A methionine sits on a helix of the target, with aromatic side chains from an antibody gathered against it and charged residues on either side. The target is the mannose-specific EIIAB component of a PTS system from Eubacteriales, and the binder is an antibody Fv with a heavy and a light chain. Every structure and every effect on binding described here is computed, not measured.

Target sequence: MIGVLITGHGSFATGMMSASKLIVGPRENYLGVDFLESDNVDTLSHKLRQAMESLGDQILVLVDLAGGSPFKTAVTLKNEFSNKKIEVVSGLNLPMLTSVLLGEKETMEEYVQDAMEMGAVGIKQFKKKPKPQPAAAEDGI

Starting antibody: VH: QVQLVQSGAEVKKPGASVKVSCKASGYNFRDFPIHWVRQAPGQGLEWMGYIFALFDGEKYNEKFKGKATMTSDTSASTAYMELSSLRSDDTAVYYCARPSKKRRDFLYWGQGTTVTVSS VL: DIVMTQSPSTLSASVGDRVTITCKASQSIGKKLAWYQQKPGKAPKLLISDASTLQSGVPSRFSGSGSGTEFTLTISSLQPDDFATYFCQQALTSSATFGQGTKLEIK

Structure prediction before any mutation:
């Protein structure tokens, strides 16, 4: 079972964990680290390092925004842990998160692929169905 | 036990539409996608797409965009596939299938629904 | 798109023969290949997952091998019940791709 680590700005990580528990229930090997107003890069790094140390040797890190401090810090730590397989995916939404938490894939690559696919598939705009067309002749012409 | 039961055979004229159902039992319907696979007479298997009820999300093989519409009703544990503007080359057996828990191969299959399009 | 090319298209053999069916992927799929058996008028049945793992209830005369782009299904001693069409499928992505099928005809 891979470790799952959420991180992001403000209460993003703990908020996403709260939502996921309602949808899919509790999951082992699963932590969140918030980047609060009281944090800086050094305190965030310590919190993330501690989480990664407790999540085993394979960790999927799910992050709010690419290019933000949580994402960059996670990537830096990925490079620091040569004995762990760590992958970092941004743009976390609930479809992505729930797919990862329900998943029982065999490889990290499969988890990353599912996360990216389900994150995209789960983004929908409400649209009305087209109005019925006039009936065509069923016998053809 | 996981079971997928499809609606009965359909005979349609060109230009009509058809809606095939796939009723699932023995598992939590929302937690797995239902895939649709087509097999024209004497031909191989062709993946059409899937519907994933938990996300109300679908993905289509590009070949079938605009032809097929996949929907689901979680309260009825049922997936649907509608084919529009039927042509004679839409004549095929249509299967629903569910992946295994840990893999992307299809462990469970419906019995198939024959759709025949003839004038 | 990952294209699966299967050969031969038709194979005639006698009971007791050893038969081999080949499947090639257009790009590496690791070991993520499945084999199916389909009898006339029935849905496909999963025989082998992850290139070589026999599914529960599948006779041990069936075996699979390969990784990357080339895979084989072998039936070590053909039985009358093995008359069917066999398909491979790449199981790496959710957009499944099947080989064209191999019809196994028993003399």
């Amino acid at each position: 079972m891979i470790g799952v680590l959420i991180t992001g700005h403000g209460s993003f990580a703990t908020g996403m964990m709260s939502a996921s528990k309602l949808i899919v229930g509790p999951r082992e090997n699963y932590l969140g680290v918030d980047f609060l107003e009281s944090d800086n890069v050094d305190t965030l790094s310590h919190k993330l390092r501690q989480a990664m140390e407790s999540l085993g040797d394979q960790i999927l890190v799910l992050v709010d925004l690419a290019g933000g401090s949580p994402f960059k810090t996670a990537v830096t730590l990925k490079n620091e842990f040569s004995n762990k397989k760590i992958e970092v995916v941004s743009g976390l939404n609930l479809p992505m998160l729930t797919s990862v938490l329900l998943g029982e894939k065999e490889t990290m690559e499969e988890y990353v692929q599912d996360a990216m696919e389900m994150g995209a598939v789960g983004i929908k705009q409400f649209k009305k169905k087209p109005k019925p067309q006039p009936a065509a002749a069923e016998d053809g012409i | 036990q996981v079971q997928l039961v499809q609606s009965g055979a359909e005979v349609k004229k060109p230009g009509a539409s058809v809606k095939v159902s796939c009723k699932a039992s023995g598992y939590n319907f929302r937690d797995f996608p239902i895939h649709w696979v087509r097999q024209a007479p004497g031909q191989g298997l062709e993946w059409m797409g899937y519907i994933f009820a938990l996300f109300d999300g679908e993905k289509y093989n590009e070949k079938f965009k605009g032809k097929a519409t996949m929907t689901s009703d979680t309260s009825a544990s049922t997936a649907y596939m509608e084919l529009s503007s039927l042509r004679s080359d839409d004549t095929a057996v249509y299967y629903c299938a569910r992946p295994s828990k840990k893999r992307r191969d299809f462990l469970y299959w419906g019995q198939g629904t024959t759709v025949t399009v003839s004038s | 798109d990952i294209v699966m090319t299967q050969s031969p298209s038709t194979l005639s053999a006698s009971v007791g023969d050893r038969v081999t069916i080949t499947c090639k992927a257009s790009q590496s799929i690791g070991k993520k290949l499945a084999w199916y058996q389909q009898k006339p008028g029935k849905a496909p049945k999963l025989l082998i997952s992850d290139a070589s793992t026999l599914q529960s209830g599948v006779p041990s005369r069936f075996s699979g091998s390969g990784s990357g782009t080339e895979f084989t299904l072998t039936i070590s001693s053909l039985q009358p019940d093995d008359f069917a069409t066999y398909f491979c499928q790449q199981a790496l992505t959710s957009s499944a791709t099947f080989g064209q099928g191999t019809k196994l005809e028993i003399k």

Numbering runs sequentially along each chain, not by an antibody scheme. The methionine is target M118, and the aromatics are heavy Y50, F52 and F55 in CDR-H2. Around them, salt bridges reach target E104, E110, D114, E117 and K124. Each step alters the best design so far, called the parent, and is compared with it.

Judge the heavy D56Y + heavy K102N variant: does binding to the target drop? Prediction: yes, it drops sharply. In the parent, D56 in CDR-H2 holds target K124 through a salt bridge and a backbone hydrogen bond, while K102 in CDR-H3 rests against target E104. The variant has no reliable bound position. Losing the charge pair is a plausible cause, but the two changes cannot be separated.

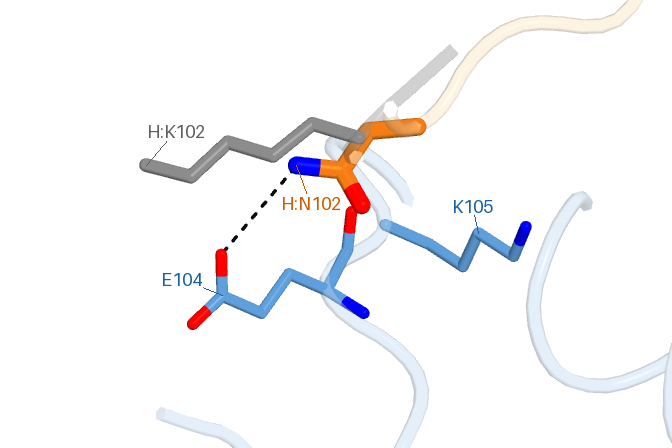
Heavy K102N near target E104 and K105, with the old side chain in gray, the new one in orange and target residues in blue. These views use one predicted model apiece and draw its polar contacts as dashes; the text goes by what most predictions agree on, which may be fewer bonds.

Is the heavy K59Y variant going to bind the target worse? Prediction: yes, much worse. K59 in CDR-H2 forms a salt bridge with target E117. Tyrosine is neutral and bulkier, and with it the antibody cannot be placed with confidence, which suggests that the positive charge matters here.

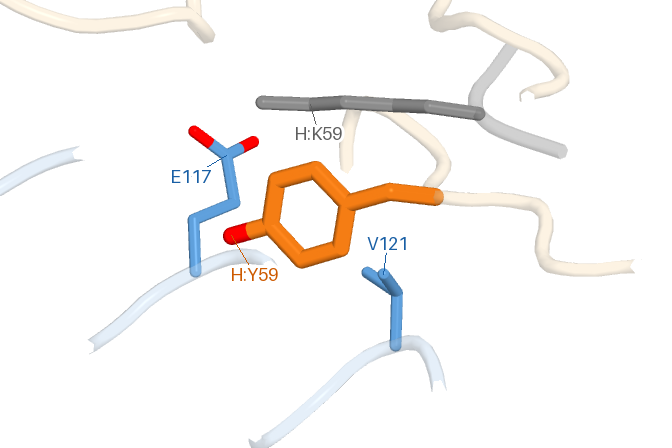
Heavy K59Y beside target E117 and V121.

Is binding worse or better with light K32Y + light T93V? Prediction: far worse. K32 in CDR-L1 pairs with target E110, whereas T93 in CDR-L3 only grazes target Q113. The variant's docking is too uncertain to read. The lost salt bridge is the likelier culprit, though neither change is tested alone.

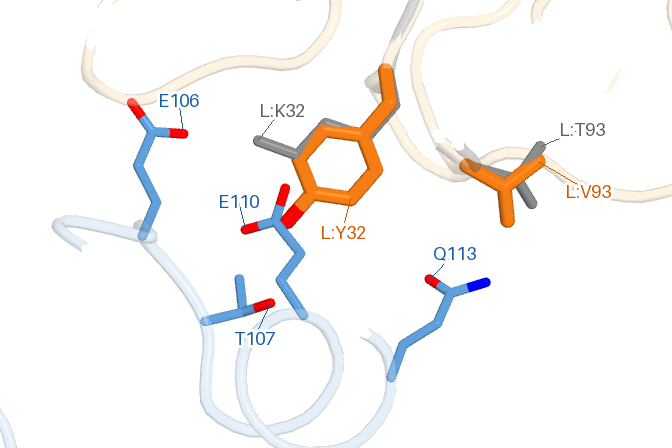
Light K32Y + light T93V laid onto the parent's pose, near target E106, E110 and Q113.

How does heavy F55I + heavy G57M compare with the parent? Prediction: it probably underperforms by a wide margin. Both positions are in CDR-H2, where F55 lies against target P95, S99 and M118, and G57 brushes target V121 and K124. No dependable arrangement emerges for the variant. Isoleucine may fill the ring's space poorly, or methionine may crowd a loop shaped around glycine.

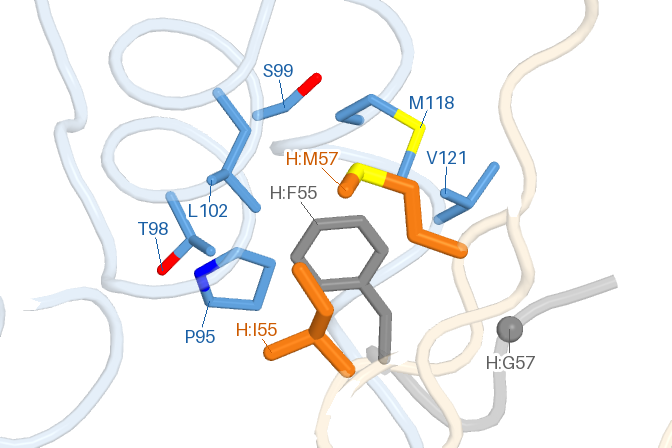
Heavy F55I + heavy G57M among target P95, S99, M118 and V121.

Would you expect heavy R104G to destabilise the complex? Prediction: no, the complex is likely stabilised a great deal. R104 in CDR-H3 makes a hydrogen bond to target Q113 and a salt bridge with target D114, while glycine makes no lasting contact. The gains appear elsewhere: heavy D31 meets target L102, heavy F55 reaches target G122, and heavy K102 forms a backbone hydrogen bond to target K105. In exchange, F55 leaves target S99 and K102 leaves target E104. Removing the long side chain may let the loops settle better. This variant becomes the parent.

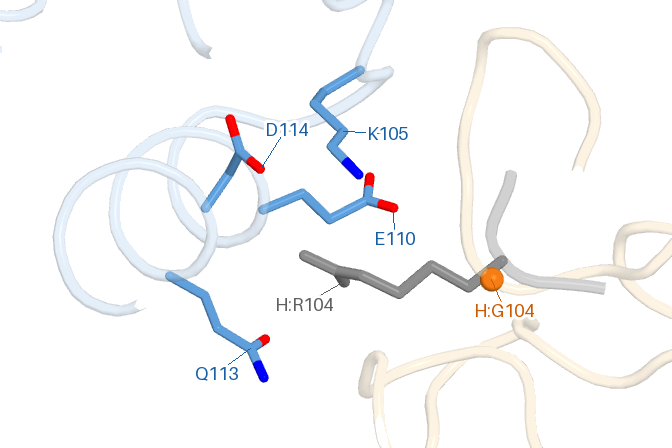
Heavy R104G with target K105, E110, Q113 and D114.

Does heavy D31E + heavy R103T damage binding? Prediction: it does, and binding suffers badly. D31 in CDR-H1 touches target L102. R103 in CDR-H3 hydrogen-bonds to both the backbone and side chain of target S99, and pairs with target D114. The variant finds no convincing fit. Threonine lacks arginine's reach and charge, which could explain this, although the longer acid at heavy 31 may contribute.

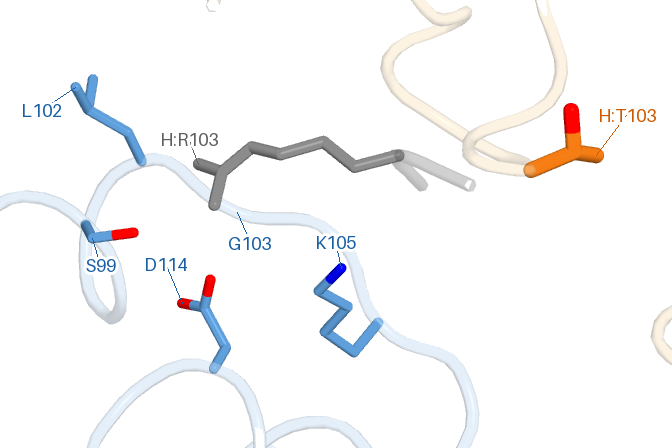
Heavy R103T laid onto the parent's pose, near target S99, K105 and D114.

Judge light L92K + light T93V: does binding drop? Prediction: no, it climbs. Both CDR-L3 residues start at the edge of contact with target Q113. Afterwards K92 makes a backbone hydrogen bond to it, while V93 stays peripheral. The new bond may account for the gain, but the credit belongs to the pair, and both changes are carried forward.

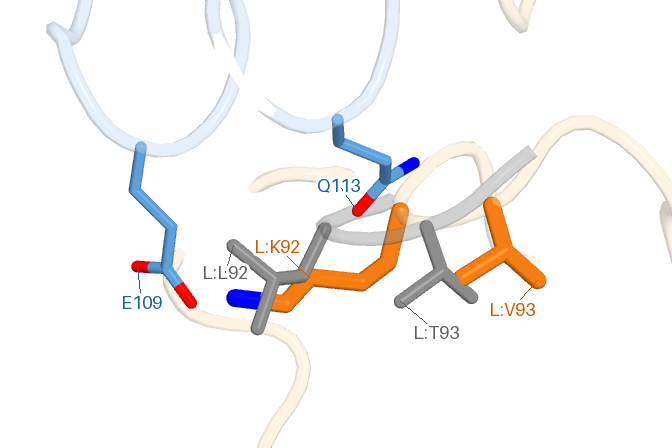
Light L92K + light T93V beside target E109 and Q113.

Is the heavy G104R variant going to bind worse? Prediction: yes, worse. Restoring arginine recovers the salt bridge with target D114, but puts positive charge close to target K105. Heavy K102 loses its backbone hydrogen bond to that lysine, and heavy L54 and F55 part from target T98 and G122, respectively. The salt bridge seems to cost more in overall fit than it returns, so glycine stays.

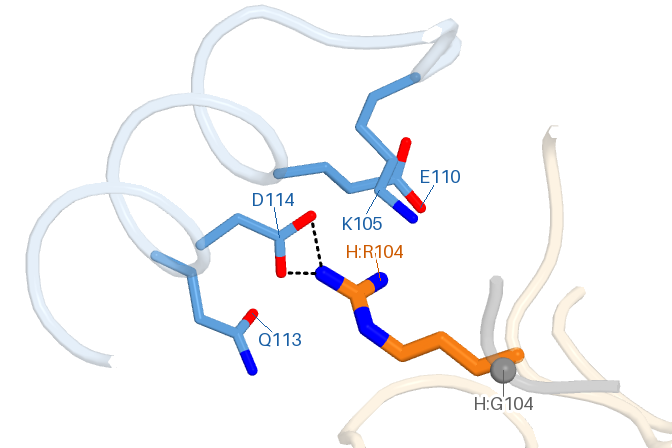
Heavy G104R with target K105, E110, Q113 and D114.

Is binding worse or better with heavy D31F? Prediction: better. The aspartate in CDR-H1 sits against target L102, a greasy neighbour for a charged group. Phenylalanine keeps that contact and extends to target V24, probably making a better match for this hydrophobic patch. F31 joins the parent.

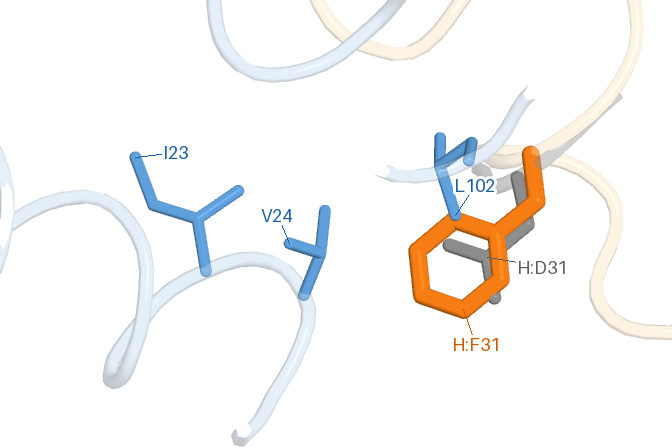
Heavy D31F near target I23, V24 and L102.

How does heavy F31I measure up against the parent? Prediction: it probably underperforms. Isoleucine still touches target L102 but loses target V24, and the antibody shifts. Heavy L54 leaves target I23, while heavy K101 and R103 lose hydrogen bonds to the target backbone at E104 and S99, respectively. Being hydrophobic is apparently not enough here: the ring's reach seems to count too.

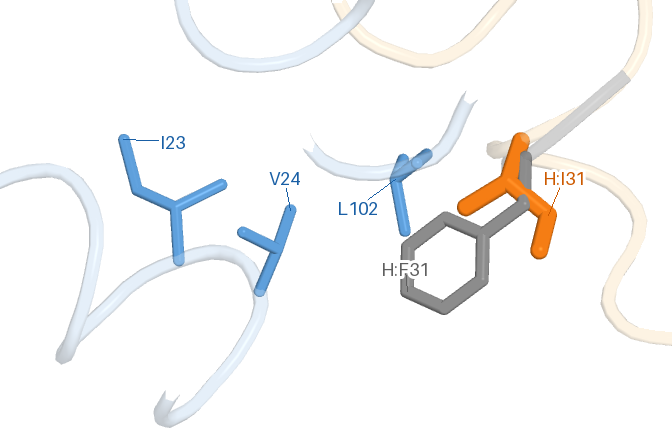
Heavy F31I near target I23, V24 and L102.

Would you expect heavy F55V to destabilise the complex? Prediction: yes, it is likely destabilised. Valine keeps the ring's contacts with target P95 and M118 but falls short of target G122. Heavy L54 trades target I23 for L102, and the backbone hydrogen bond between heavy K101 and target E104 disappears. The smaller side chain probably underfills this spot, which would also fit the earlier variant containing F55I.

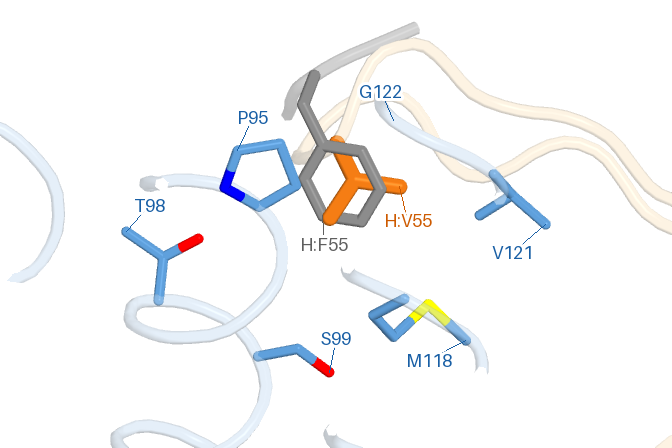
Heavy F55V among target P95, M118, V121 and G122.

Does heavy Y50F damage binding? Prediction: it doesn't; binding stays about the same. Removing the hydroxyl from this CDR-H2 residue costs a hydrogen bond to target E117, but the ring stays on target M118 and picks up target V121. The hydroxyl may be dispensable, or the added packing may offset its loss. With no clear gain, the parent keeps Y50.

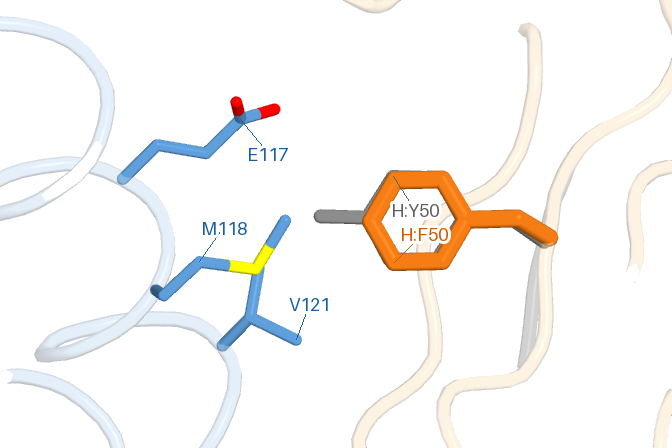
Heavy Y50F beside target E117, M118 and V121.

Judge heavy K102Q + light S94K: does binding drop? Prediction: yes, steeply. In the parent, heavy K102 has a salt bridge with target E106 and a backbone hydrogen bond to target K105. Glutamine merely rests on target E104. In CDR-L3, light S94 hydrogen-bonds to target E117. Lysine there lies against target E117 and M118 and pairs with target D114, but also approaches the like charge of target K105.

The antibody shifts, and light K32 gains a salt bridge with target E106. Meanwhile heavy L54 loses target I23, and heavy K101 and R103 lose their bonds to the target backbone. The new charge pairs apparently fail to repay the disruption, though neither change can be blamed alone.

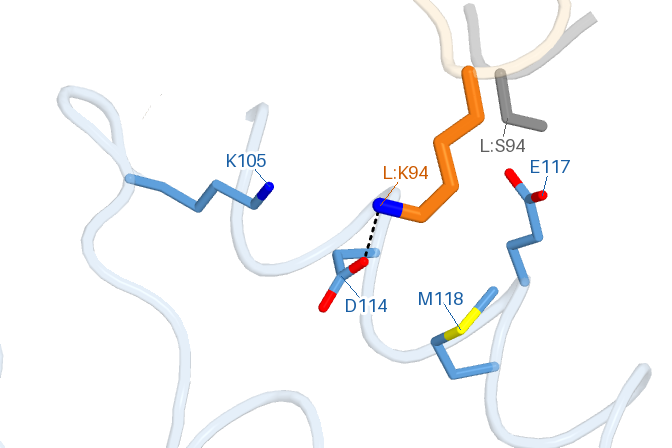
Light S94K with target K105, D114, E117 and M118.

Is the heavy L54F variant going to bind worse? Prediction: yes, much worse. L54 in CDR-H2 nestles against target I23 and T98. Phenylalanine is also hydrophobic, but its larger, rigid ring may not fit. The variant yields no trustworthy complex, so there are no contacts to confirm this.

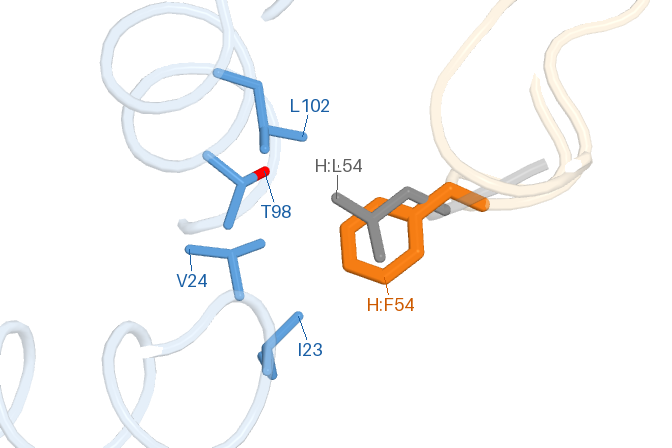
Heavy L54F near target I23, V24, T98 and L102.

Is binding worse or better with heavy L54Y? Prediction: far worse. Tyrosine puts a ring and a polar hydroxyl where leucine meets target I23 and T98, and the bound position again becomes uncertain. Since both aromatics fare poorly, size or shape is a likelier problem than the hydroxyl. Leucine stays.

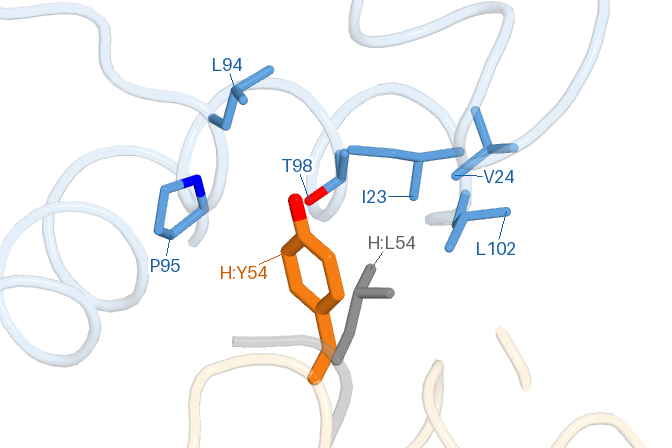
Heavy L54Y near target I23, L94, P95 and T98.

The best design overall carries heavy D31F + heavy R104G + light L92K + light T93V. It is predicted to bind far better than the starting antibody, through a confidently modelled interface.

Final antibody: VH: QVQLVQSGAEVKKPGASVKVSCKASGYNFRFFPIHWVRQAPGQGLEWMGYIFALFDGEKYNEKFKGKATMTSDTSASTAYMELSSLRSDDTAVYYCARPSKKRGDFLYWGQGTTVTVSS VL: DIVMTQSPSTLSASVGDRVTITCKASQSIGKKLAWYQQKPGKAPKLLISDASTLQSGVPSRFSGSGSGTEFTLTISSLQPDDFATYFCQQAKVSSATFGQGTKLEIK

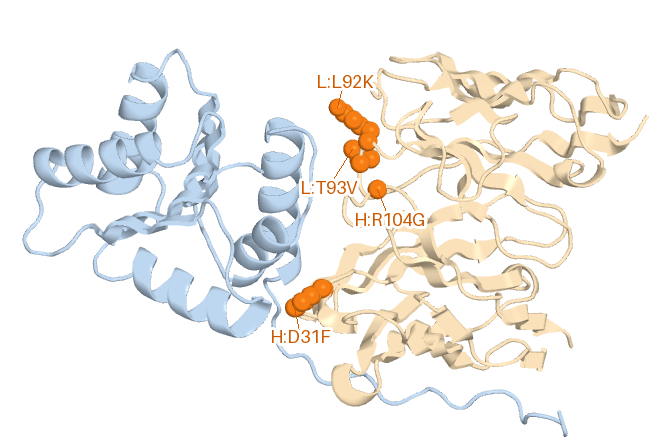
The whole final complex, with the target in pale blue, the binder in pale orange and side chains that differ from the start as orange spheres.

What does this target want from a binder? The predictions favor a hydrophobic centre with carefully sized side chains. Aromatics at heavy 50, 52 and 55 cover target M118, with either tyrosine or phenylalanine serving at heavy 50. Phenylalanine at heavy 31 spans target V24 and L102, and leucine at heavy 54 fits against target I23 and T98.

Around that centre, they favor complementary charge. The clearest case is heavy K59 opposite target E117. Paired changes also suggest keeping heavy D56 for target K124, heavy K102 for target E106, heavy R103 for target S99 and D114, and light K32 for target E110. In CDR-L3, they support light K92 with V93 near target Q113, and the small, polar light S94 beside target E117.

The predictions argue against aromatic rings at heavy 54, smaller branched side chains at heavy 31 or 55, and added positive charge near target K105. At heavy 104 they prefer glycine to arginine, even though only arginine holds onto the target: a contact seems worth keeping only if the rest of the interface can settle around it.